Editing a minibinder against a Demequina antitoxin

The target is a prevent-host-death family antitoxin from a type II toxin-antitoxin system in Demequina, and the sequence used here may be just one domain of it. The starting design is a 66-residue minibinder. Every structure and binding effect described here comes from computation, with nothing measured at the bench.

Target sequence: MTATSDYPSMADARASLAAVLDAAAAGGAVTIGRRGRPASAVVGAEQLRAFLARSVPSRAQVLVEDDGFVLLLEGSPFVSEGETLDDAVTEMILALREYAEDWVDHLHAASNHEQSWGLVNLVRLSDDGQLAGWLTA

Starting design: MSRDEVFEEAFKLLKEGKLDEMFELLEKEGFTMPEFNYWLLINVPRDMWNSAGEWYEKYLEWKRRR

Structure prediction before any mutation:
Amino acid sequence: MTATSDYPSMADARASLAAVLDAAAAGGAVTIGRRGRPASAVVGAEQLRAFLARSVPSRAQVLVEDDGFVLLLEGSPFVSEGETLDDAVTEMILALREYAEDWVDHLHAASNHEQSWGLVNLVRLSDDGQLAGWLTA
Amino acid sequence: MSRDEVFEEAFKLLKEGKLDEMFELLEKEGFTMPEFNYWLLINVPRDMWNSAGEWYEKYLEWKRRR
């Protein structure tokens, strides 16, 4: 059973798109219905990013080696190496972005990757500085 | 061996618990642990993700003693 939507159809949402975006920017999750399909929500991008950053911990750990730094995210196979911590963080961000691209492209449909929705959308909504802060917090 | 063939063999060794042989294979073929870990992330069922993360400390120990 589909919950009642703020805009029951695509046509309703299209006719009021500015109002949809304004309401989302003000902090509301605006729902848009589609016949026979799950409803969608429009939310403020920064509000969602901030929520995901608090809700999806990086679990980052730093290991110091003879010739550099290793950064790993506990509970996952994400690992990077660098001569400096900044280098390792940069390489981790590249790996996360590559994964997020692969996820959107095809991995989201694989049962072993569907739980990555939060991580992937945090990565996609964040700039490099925000991700670096999330990794080092 | 191709990149995928090396990583498939490395994963077989990982599943068998033959970590030193896995590390030697990857080093011999010129691949880094981050490269192998990314391949695992893409190609391996989620329950093996956790196992892959757990062996990394043993890799660092192997690297120091070789």

The binder meets the target with its third and fourth helices and the loop between them. On helix 3, P34 rests against target V79 and E81, while N37 and L41 lie on a target loop around P77. Binder Y38, L41 and I42 gather around Y99 on a target helix, and Y38 also hydrogen bonds to target D102. Binder V44 and R46 meet another target loop at N112. Along helix 4, W49 sits against target P77 and H113, and Y56 and L60 reach the target's strands at V70, V79, E81 and E65.

Each design below is made from the current lead and compared with it, beginning with the starting design. Edits always refer to binder positions.

Design 1. With P34K, in helix 3, predicted affinity rises. The proline was resting on target V79 and E81, whereas the lysine settles on no partner in this model. Further along, binder R46 picks up a hydrogen bond to target S116. A positive charge may suit this acidic neighborhood, but the contacts at position 34 do not explain the gain. This design becomes the current lead.

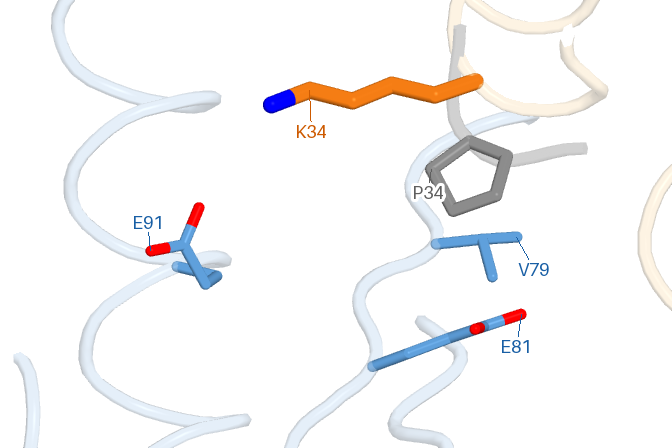
P34K near target V79, E81 and E91, with the old side chain in gray, the new one in orange and target residues in blue. The close-ups each come from a single predicted structure, whose polar contacts are dashed; the text goes by what most predictions agree on, which may be fewer bonds.

Design 2. K63R, near the end of helix 4, brings a large predicted gain. The lysine had no lasting contact with the target, and the arginine forms a salt bridge with target E81. Both are positive, so the difference probably lies in arginine's slightly longer reach and its flat guanidinium group, which can offer a carboxylate two hydrogen bonds at once. The current lead now carries P34K+K63R.

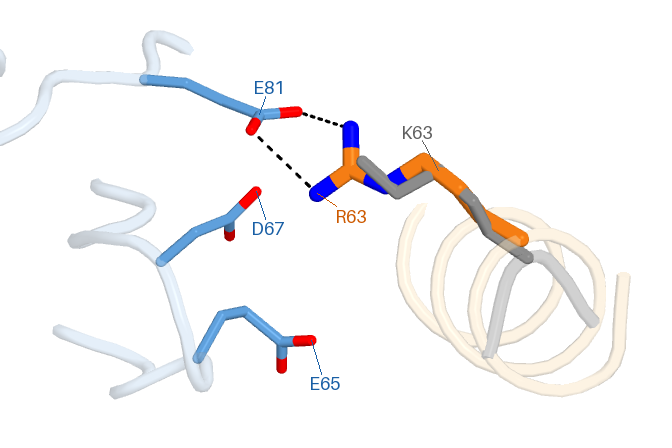
K63R with target E65, D67 and E81.

Design 3. Next door, R64E makes predicted affinity fall sharply. The arginine formed a salt bridge with target E65, and the glutamate finds nothing to hold. Reversing the charge removes an attraction and probably adds repulsion from the acidic strand. R64 stays.

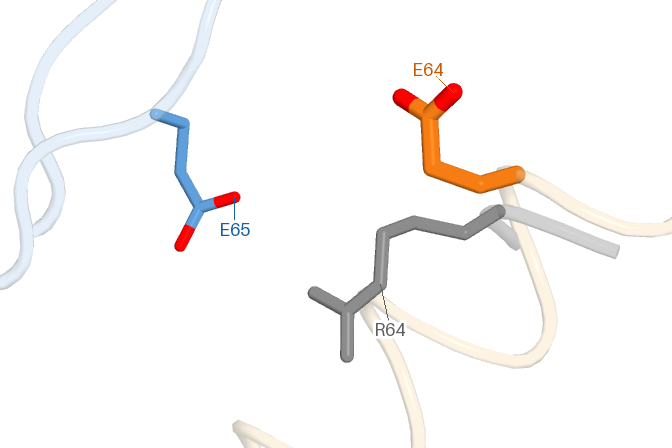
R64E with target E65.

Design 4. R46Q, at the start of helix 4, is expected to give a weaker binder. The arginine lay against target Q115 and hydrogen bonded to target S116. Glutamine bonds to the backbone of target N112 instead. The shorter, neutral side chain still finds a polar partner, but that apparently does not repay what is lost further along the loop, so the edit is dropped.

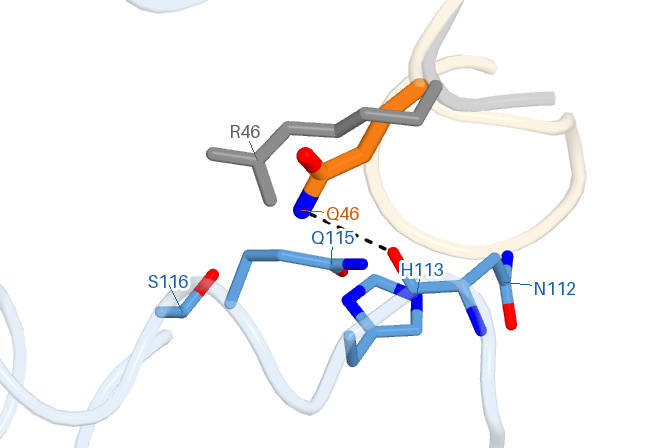
R46Q with target N112, H113, Q115 and S116.

Design 5. For P45A, in the loop between helices 3 and 4, the result is a large predicted loss. The proline only grazes target N112, yet with alanine the binder can no longer be placed on the target with any confidence. So slight a contact cannot account for that. Proline's ring restricts the backbone, and it may hold this loop in the shape its neighbors need. The current lead is unchanged.

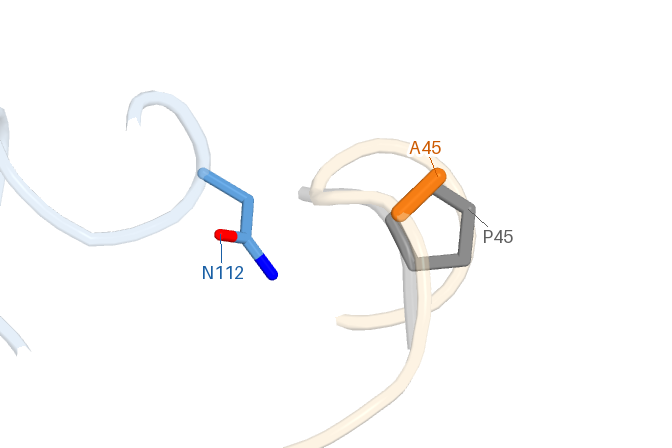
P45A with target N112.

Design 6. Predicted affinity is much lower with L41A, in helix 3. The leucine nestled among target P77, F78 and Y99, and its backbone hydrogen bonded to target H113. Alanine reaches only F78. Binder I42 and V44 also lose their backbone bonds to the target's N112 loop, while L40, P45 and R46 make new contacts. It looks as though emptying a hydrophobic pocket lets the whole segment slip into a poorer fit. L41 is kept.

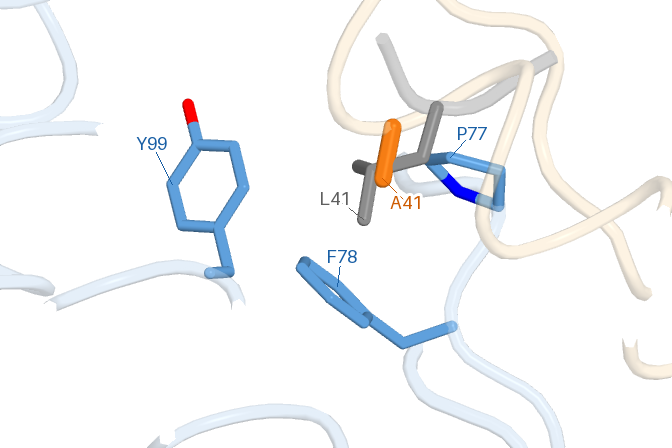
L41A with target P77, F78 and Y99.

Design 7. E57D, in helix 4, causes a steep drop in predicted affinity. The glutamate leaned on target L63, and aspartate, one methylene shorter, has no steady contact. Since the charge is the same, reach is a likely factor, as is aspartate's weaker tendency to form a helix. The one lost contact seems too small to explain the whole effect. The glutamate remains.

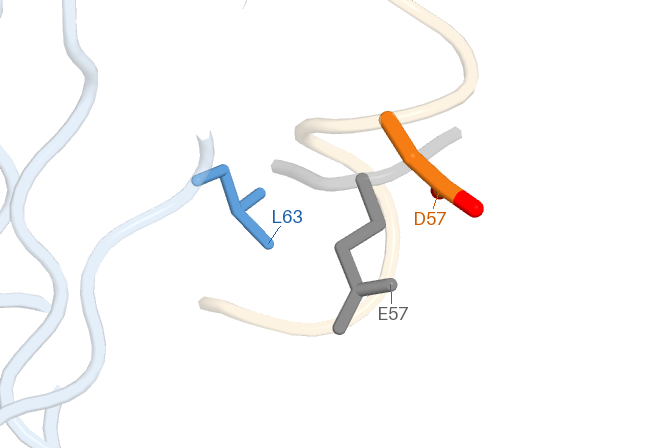
E57D with target L63.

Design 8. With R46Y, predicted affinity is lower. Tyrosine preserves the packing against target Q115, and binder W49 gains contact with target H113, but the hydrogen bond to target S116 is gone. Glutamine lost that bond too, which suggests that arginine's long reach and charged, hydrogen-donating tip matter more here than bulk. The current lead keeps R46.

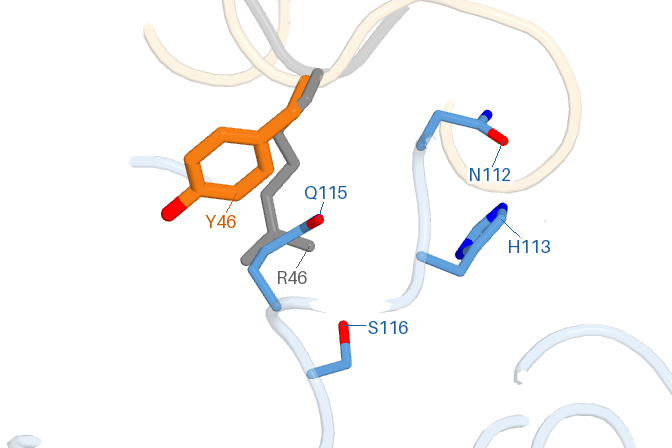
R46Y with target N112, H113, Q115 and S116.

Design 9. V44H+W49I+L60N, spanning the loop and helix 4, is expected to be a far weaker binder. Position 44 loses its backbone bond to target N112. Isoleucine makes none of the tryptophan's contacts with target S76 and P77, and asparagine only brushes target E65 and E81, where leucine sat on E65 and V70. Binder I42 and R46 each lose a hydrogen bond as well, and P45 and M48 settle against the target. Less hydrophobic coverage is a plausible cause, but the three edits cannot be judged separately. None is kept.

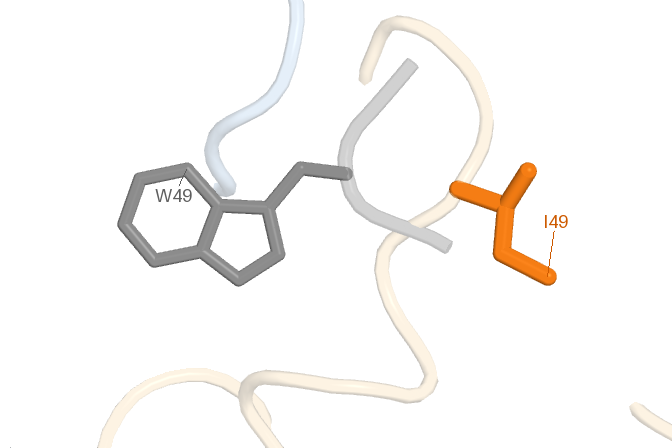
W49I, with the old binder laid onto the new pose and no target residue close enough to be drawn.

Design 10. L60I, in helix 4, produces a large predicted loss. Isoleucine touches the same target residues as leucine, E65 and V70, so the local contacts offer no explanation. The visible change is on helix 3, where binder Y38 and I42 stop packing against target Y99. Isoleucine branches closer to the backbone, and that shape may nudge the binder enough to loosen the other side of the interface. Leucine stays.

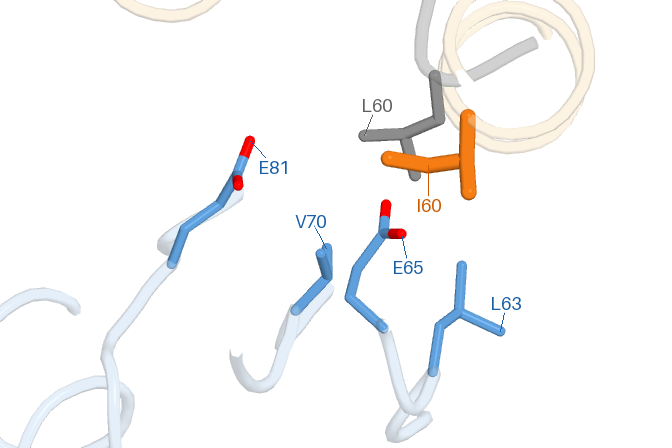
L60I with target L63, E65, V70 and E81.

Design 11. Under A52G+G53S+Y56K, all in helix 4, predicted affinity falls a long way. In the current lead, A52 rests on target P77, G53 skims target S76, and Y56 covers target V70, V79 and E81 while hydrogen bonding to E81. The variant has no reliable docked position, so its contacts cannot be read. Losing the aromatic ring could hurt, as could a helix-loosening glycine at 52, but this design cannot apportion the blame. All three edits are set aside.

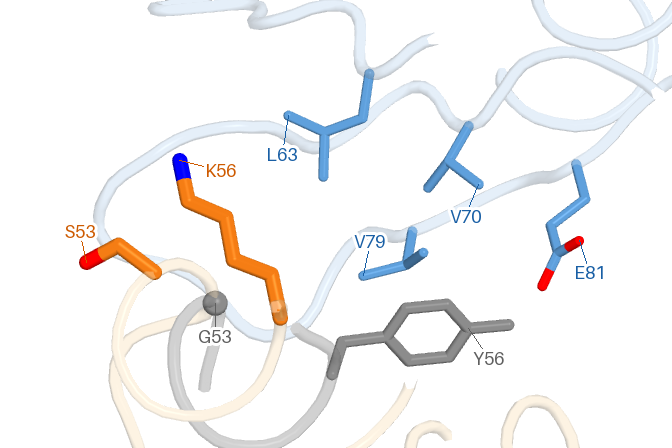
Y56K and G53S laid onto the earlier design's pose, with target L63, V70, V79 and E81.

Design 12. I42N, at the end of helix 3, leaves predicted affinity far lower. The isoleucine packed against target Y99 and L107, with its backbone bonded to target N112 and H113. Asparagine has only glancing contact with target D102, L107 and H113. A polar amide is probably a poor match for this greasy patch, and a new backbone bond between binder W49 and target S76 does not rescue the design. I42 is retained.

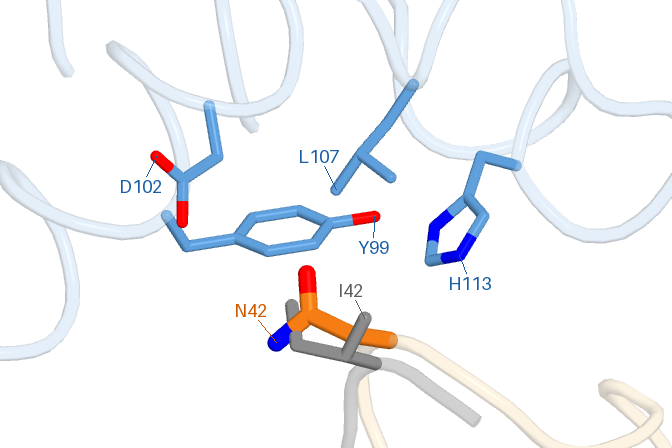
I42N with target Y99, D102, L107 and H113.

Design 13. Y38M, also in helix 3, gives a predicted loss. The tyrosine lay against target E98 and Y99 and hydrogen bonded to target D102, while methionine just brushes target A95. The site seems to reward both the broad ring and the hydroxyl, and a flexible hydrophobic chain supplies neither. The tyrosine stays.

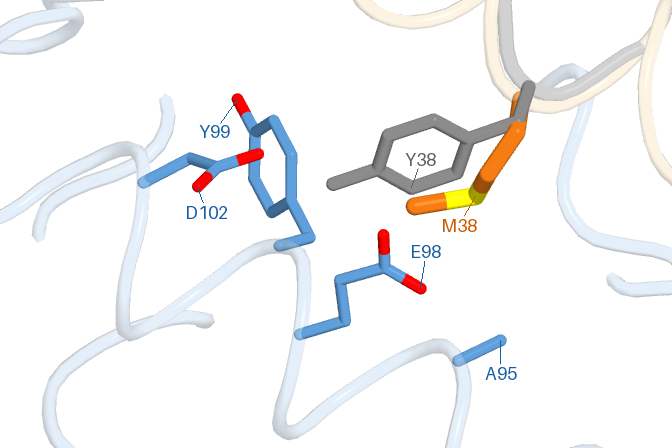
Y38M with target A95, E98, Y99 and D102.

Design 14. N37M+N50E+G53S is expected to be a stronger binder. On helix 3, position 37 trades a hydrogen bond to the backbone of target P77 for hydrophobic packing on P77 and V79. On helix 4, E50 forms a salt bridge with target R59, where asparagine only skimmed target G75, and S53 rests against target E74. Binder W49 gains a backbone bond to target S76, and E57 moves from target L63 to L72. Any of these could contribute, so the credit goes to the set. All three edits join P34K+K63R in the current lead.

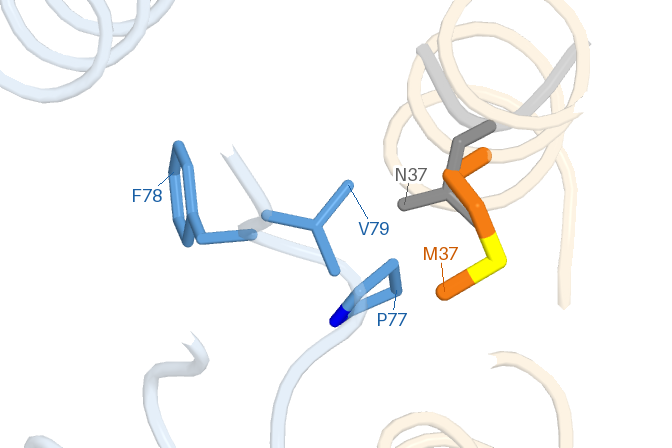
N37M with target P77, F78 and V79.

Design 15. Predicted affinity falls with Y56S, in helix 4. The tyrosine spread across target V70, L72, V79 and E81 and hydrogen bonded to E81. Serine makes only faint contact with L72 and V79. It still has a hydroxyl, but it appears too short to deliver it to E81 or to cover the hydrophobic face of the strands. Y56 is kept.

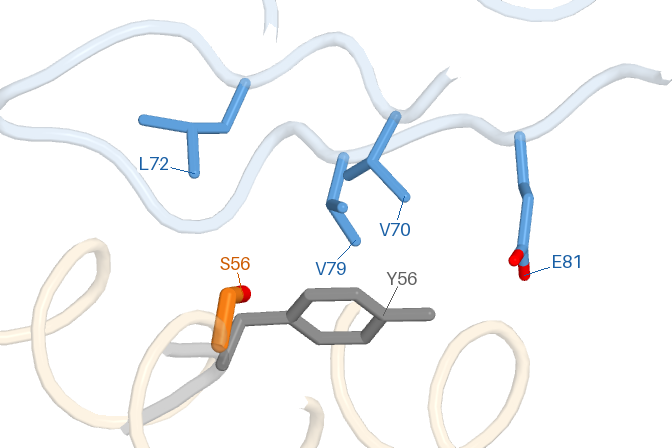
Y56S with target V70, L72, V79 and E81.

Design 16. L41N+L60F+R63Q results in a heavy predicted loss. N41 and F60 touch the same target residues as the leucines they replace, but Q63 gives up the salt bridge to target E81. Backbone bonds also vanish, from binder I42 and V44 to target N112 and from binder W49 to target S76. Losing the salt bridge fits the lesson of design 2, though a polar group in the pocket at 41 or a bulky ring at 60 could also be costly. The current lead stands.

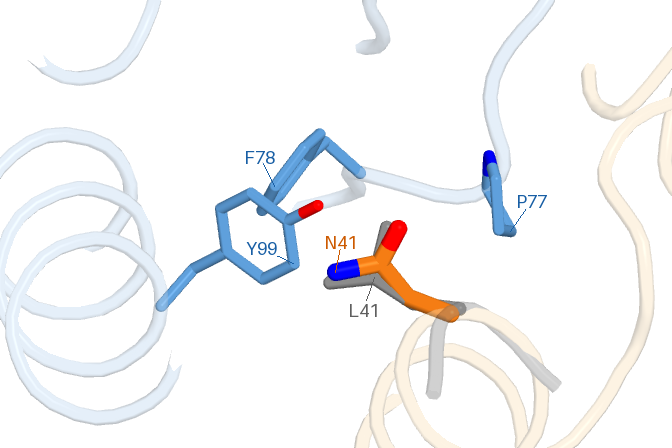
L41N with target P77, F78 and Y99.

Design 17. E50K, in helix 4, leaves predicted affinity about the same. The salt bridge to target R59 disappears, the lysine merely grazes target G75, and binder W49 loses its backbone bond to target S76. Unlike the charge reversal at 64, this one has no clear cost, perhaps because the pair is exposed to water. It suggests that the R59 salt bridge was not the main source of the gain in design 14. With no advantage to the edit, E50 remains.

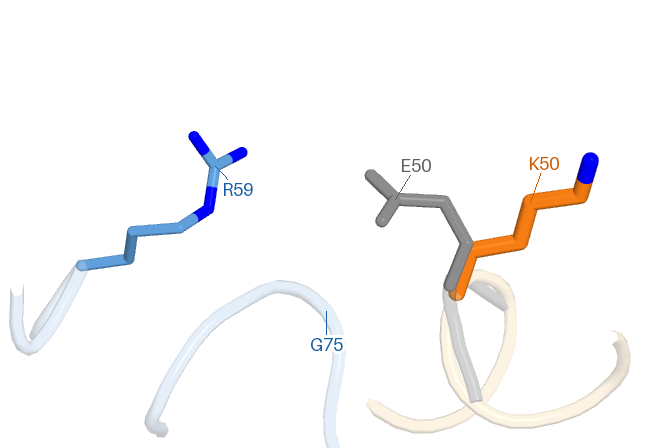
E50K with target R59 and G75.

Design 18. With E50P+L60M+R64L, predicted affinity is far lower. Both salt bridges at the edited positions, to target R59 and E65, are lost. P50 only skims target S76 and P77, and M60 leaves target V70 for light contact with E65 and E81. Binder I42, V44 and W49 lose backbone bonds, while L40, P45 and R46 make the same new contacts as in design 6. Proline may distort helix 4, and design 3 points to a cost for removing R64, but neither is isolated here. The edits are discarded.

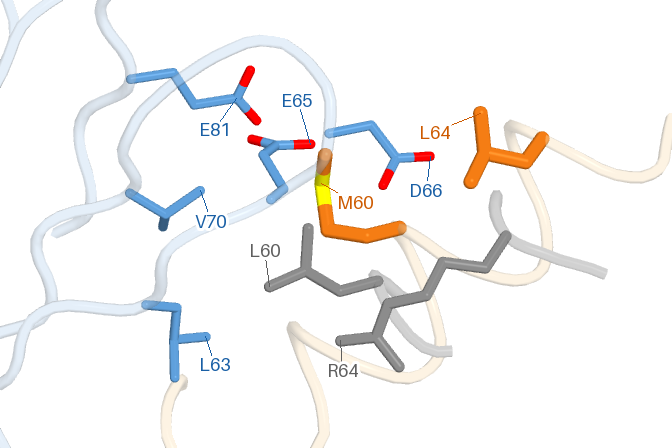
L60M and R64L with target L63, E65, D66, V70 and E81.

Design 19. P45V, in the connecting loop, brings a large predicted loss. The proline's light touch on target N112 gives way to a model in which the binder's placement is uncertain, as happened with alanine. Valine is close to proline in size and also hydrophobic, which strengthens the inference that backbone shape is what counts here. P45 stays.

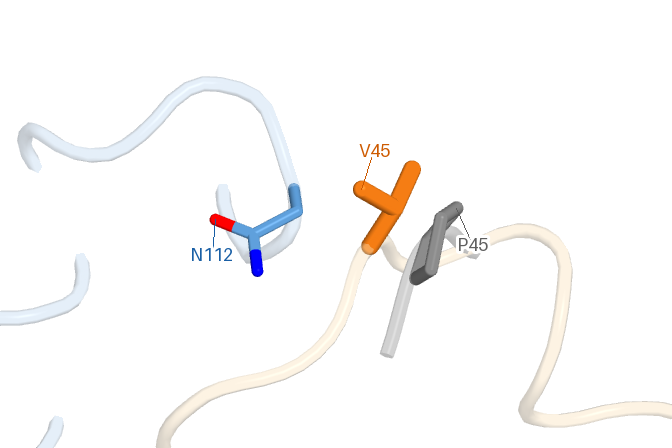
P45V with target N112.

The best design overall is design 14, which carries P34K+N37M+N50E+G53S+K63R. It is expected to be a much stronger binder than the starting design, and its interface is modelled with confidence. In this model binder K34 does have partners, lying against target E81 and forming a salt bridge with target E91.

Final design: MSRDEVFEEAFKLLKEGKLDEMFELLEKEGFTMKEFMYWLLINVPRDMWESASEWYEKYLEWRRRR

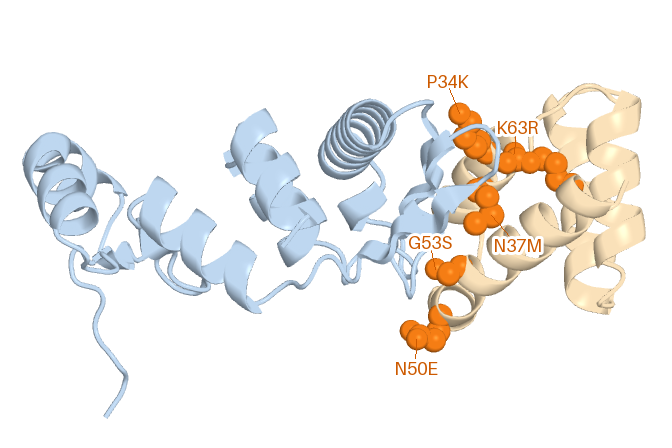
The whole final complex, with the target in pale blue, the binder in pale orange and the side chains that differ from the start as orange spheres.

So what does this target want from a binder? The predictions favor a hydrophobic center, with binder L41 and I42 filling the surface formed by target P77, F78, Y99 and L107. They favor a tyrosine on either side, each combining packing with a hydrogen bond: Y38 to target D102 and Y56 to target E81. On helix 4, they prefer leucine at 60, even over isoleucine, and glutamate over aspartate at 57. W49 lies on the target's P77 loop, though it was only changed alongside other edits.

Around that center, the predictions favor arginines at binder positions 63 and 64 for target E81 and E65, and at 46 for target Q115 and S116. Lysine is preferred to proline at 34. M37, E50 and S53 are favored as a group, with the charge at 50 apparently free to vary. The changes to avoid, by these predictions, are replacing the loop proline at 45, putting small or polar residues into the hydrophobic center, giving up either tyrosine, and facing target E65 with a negative charge at 64.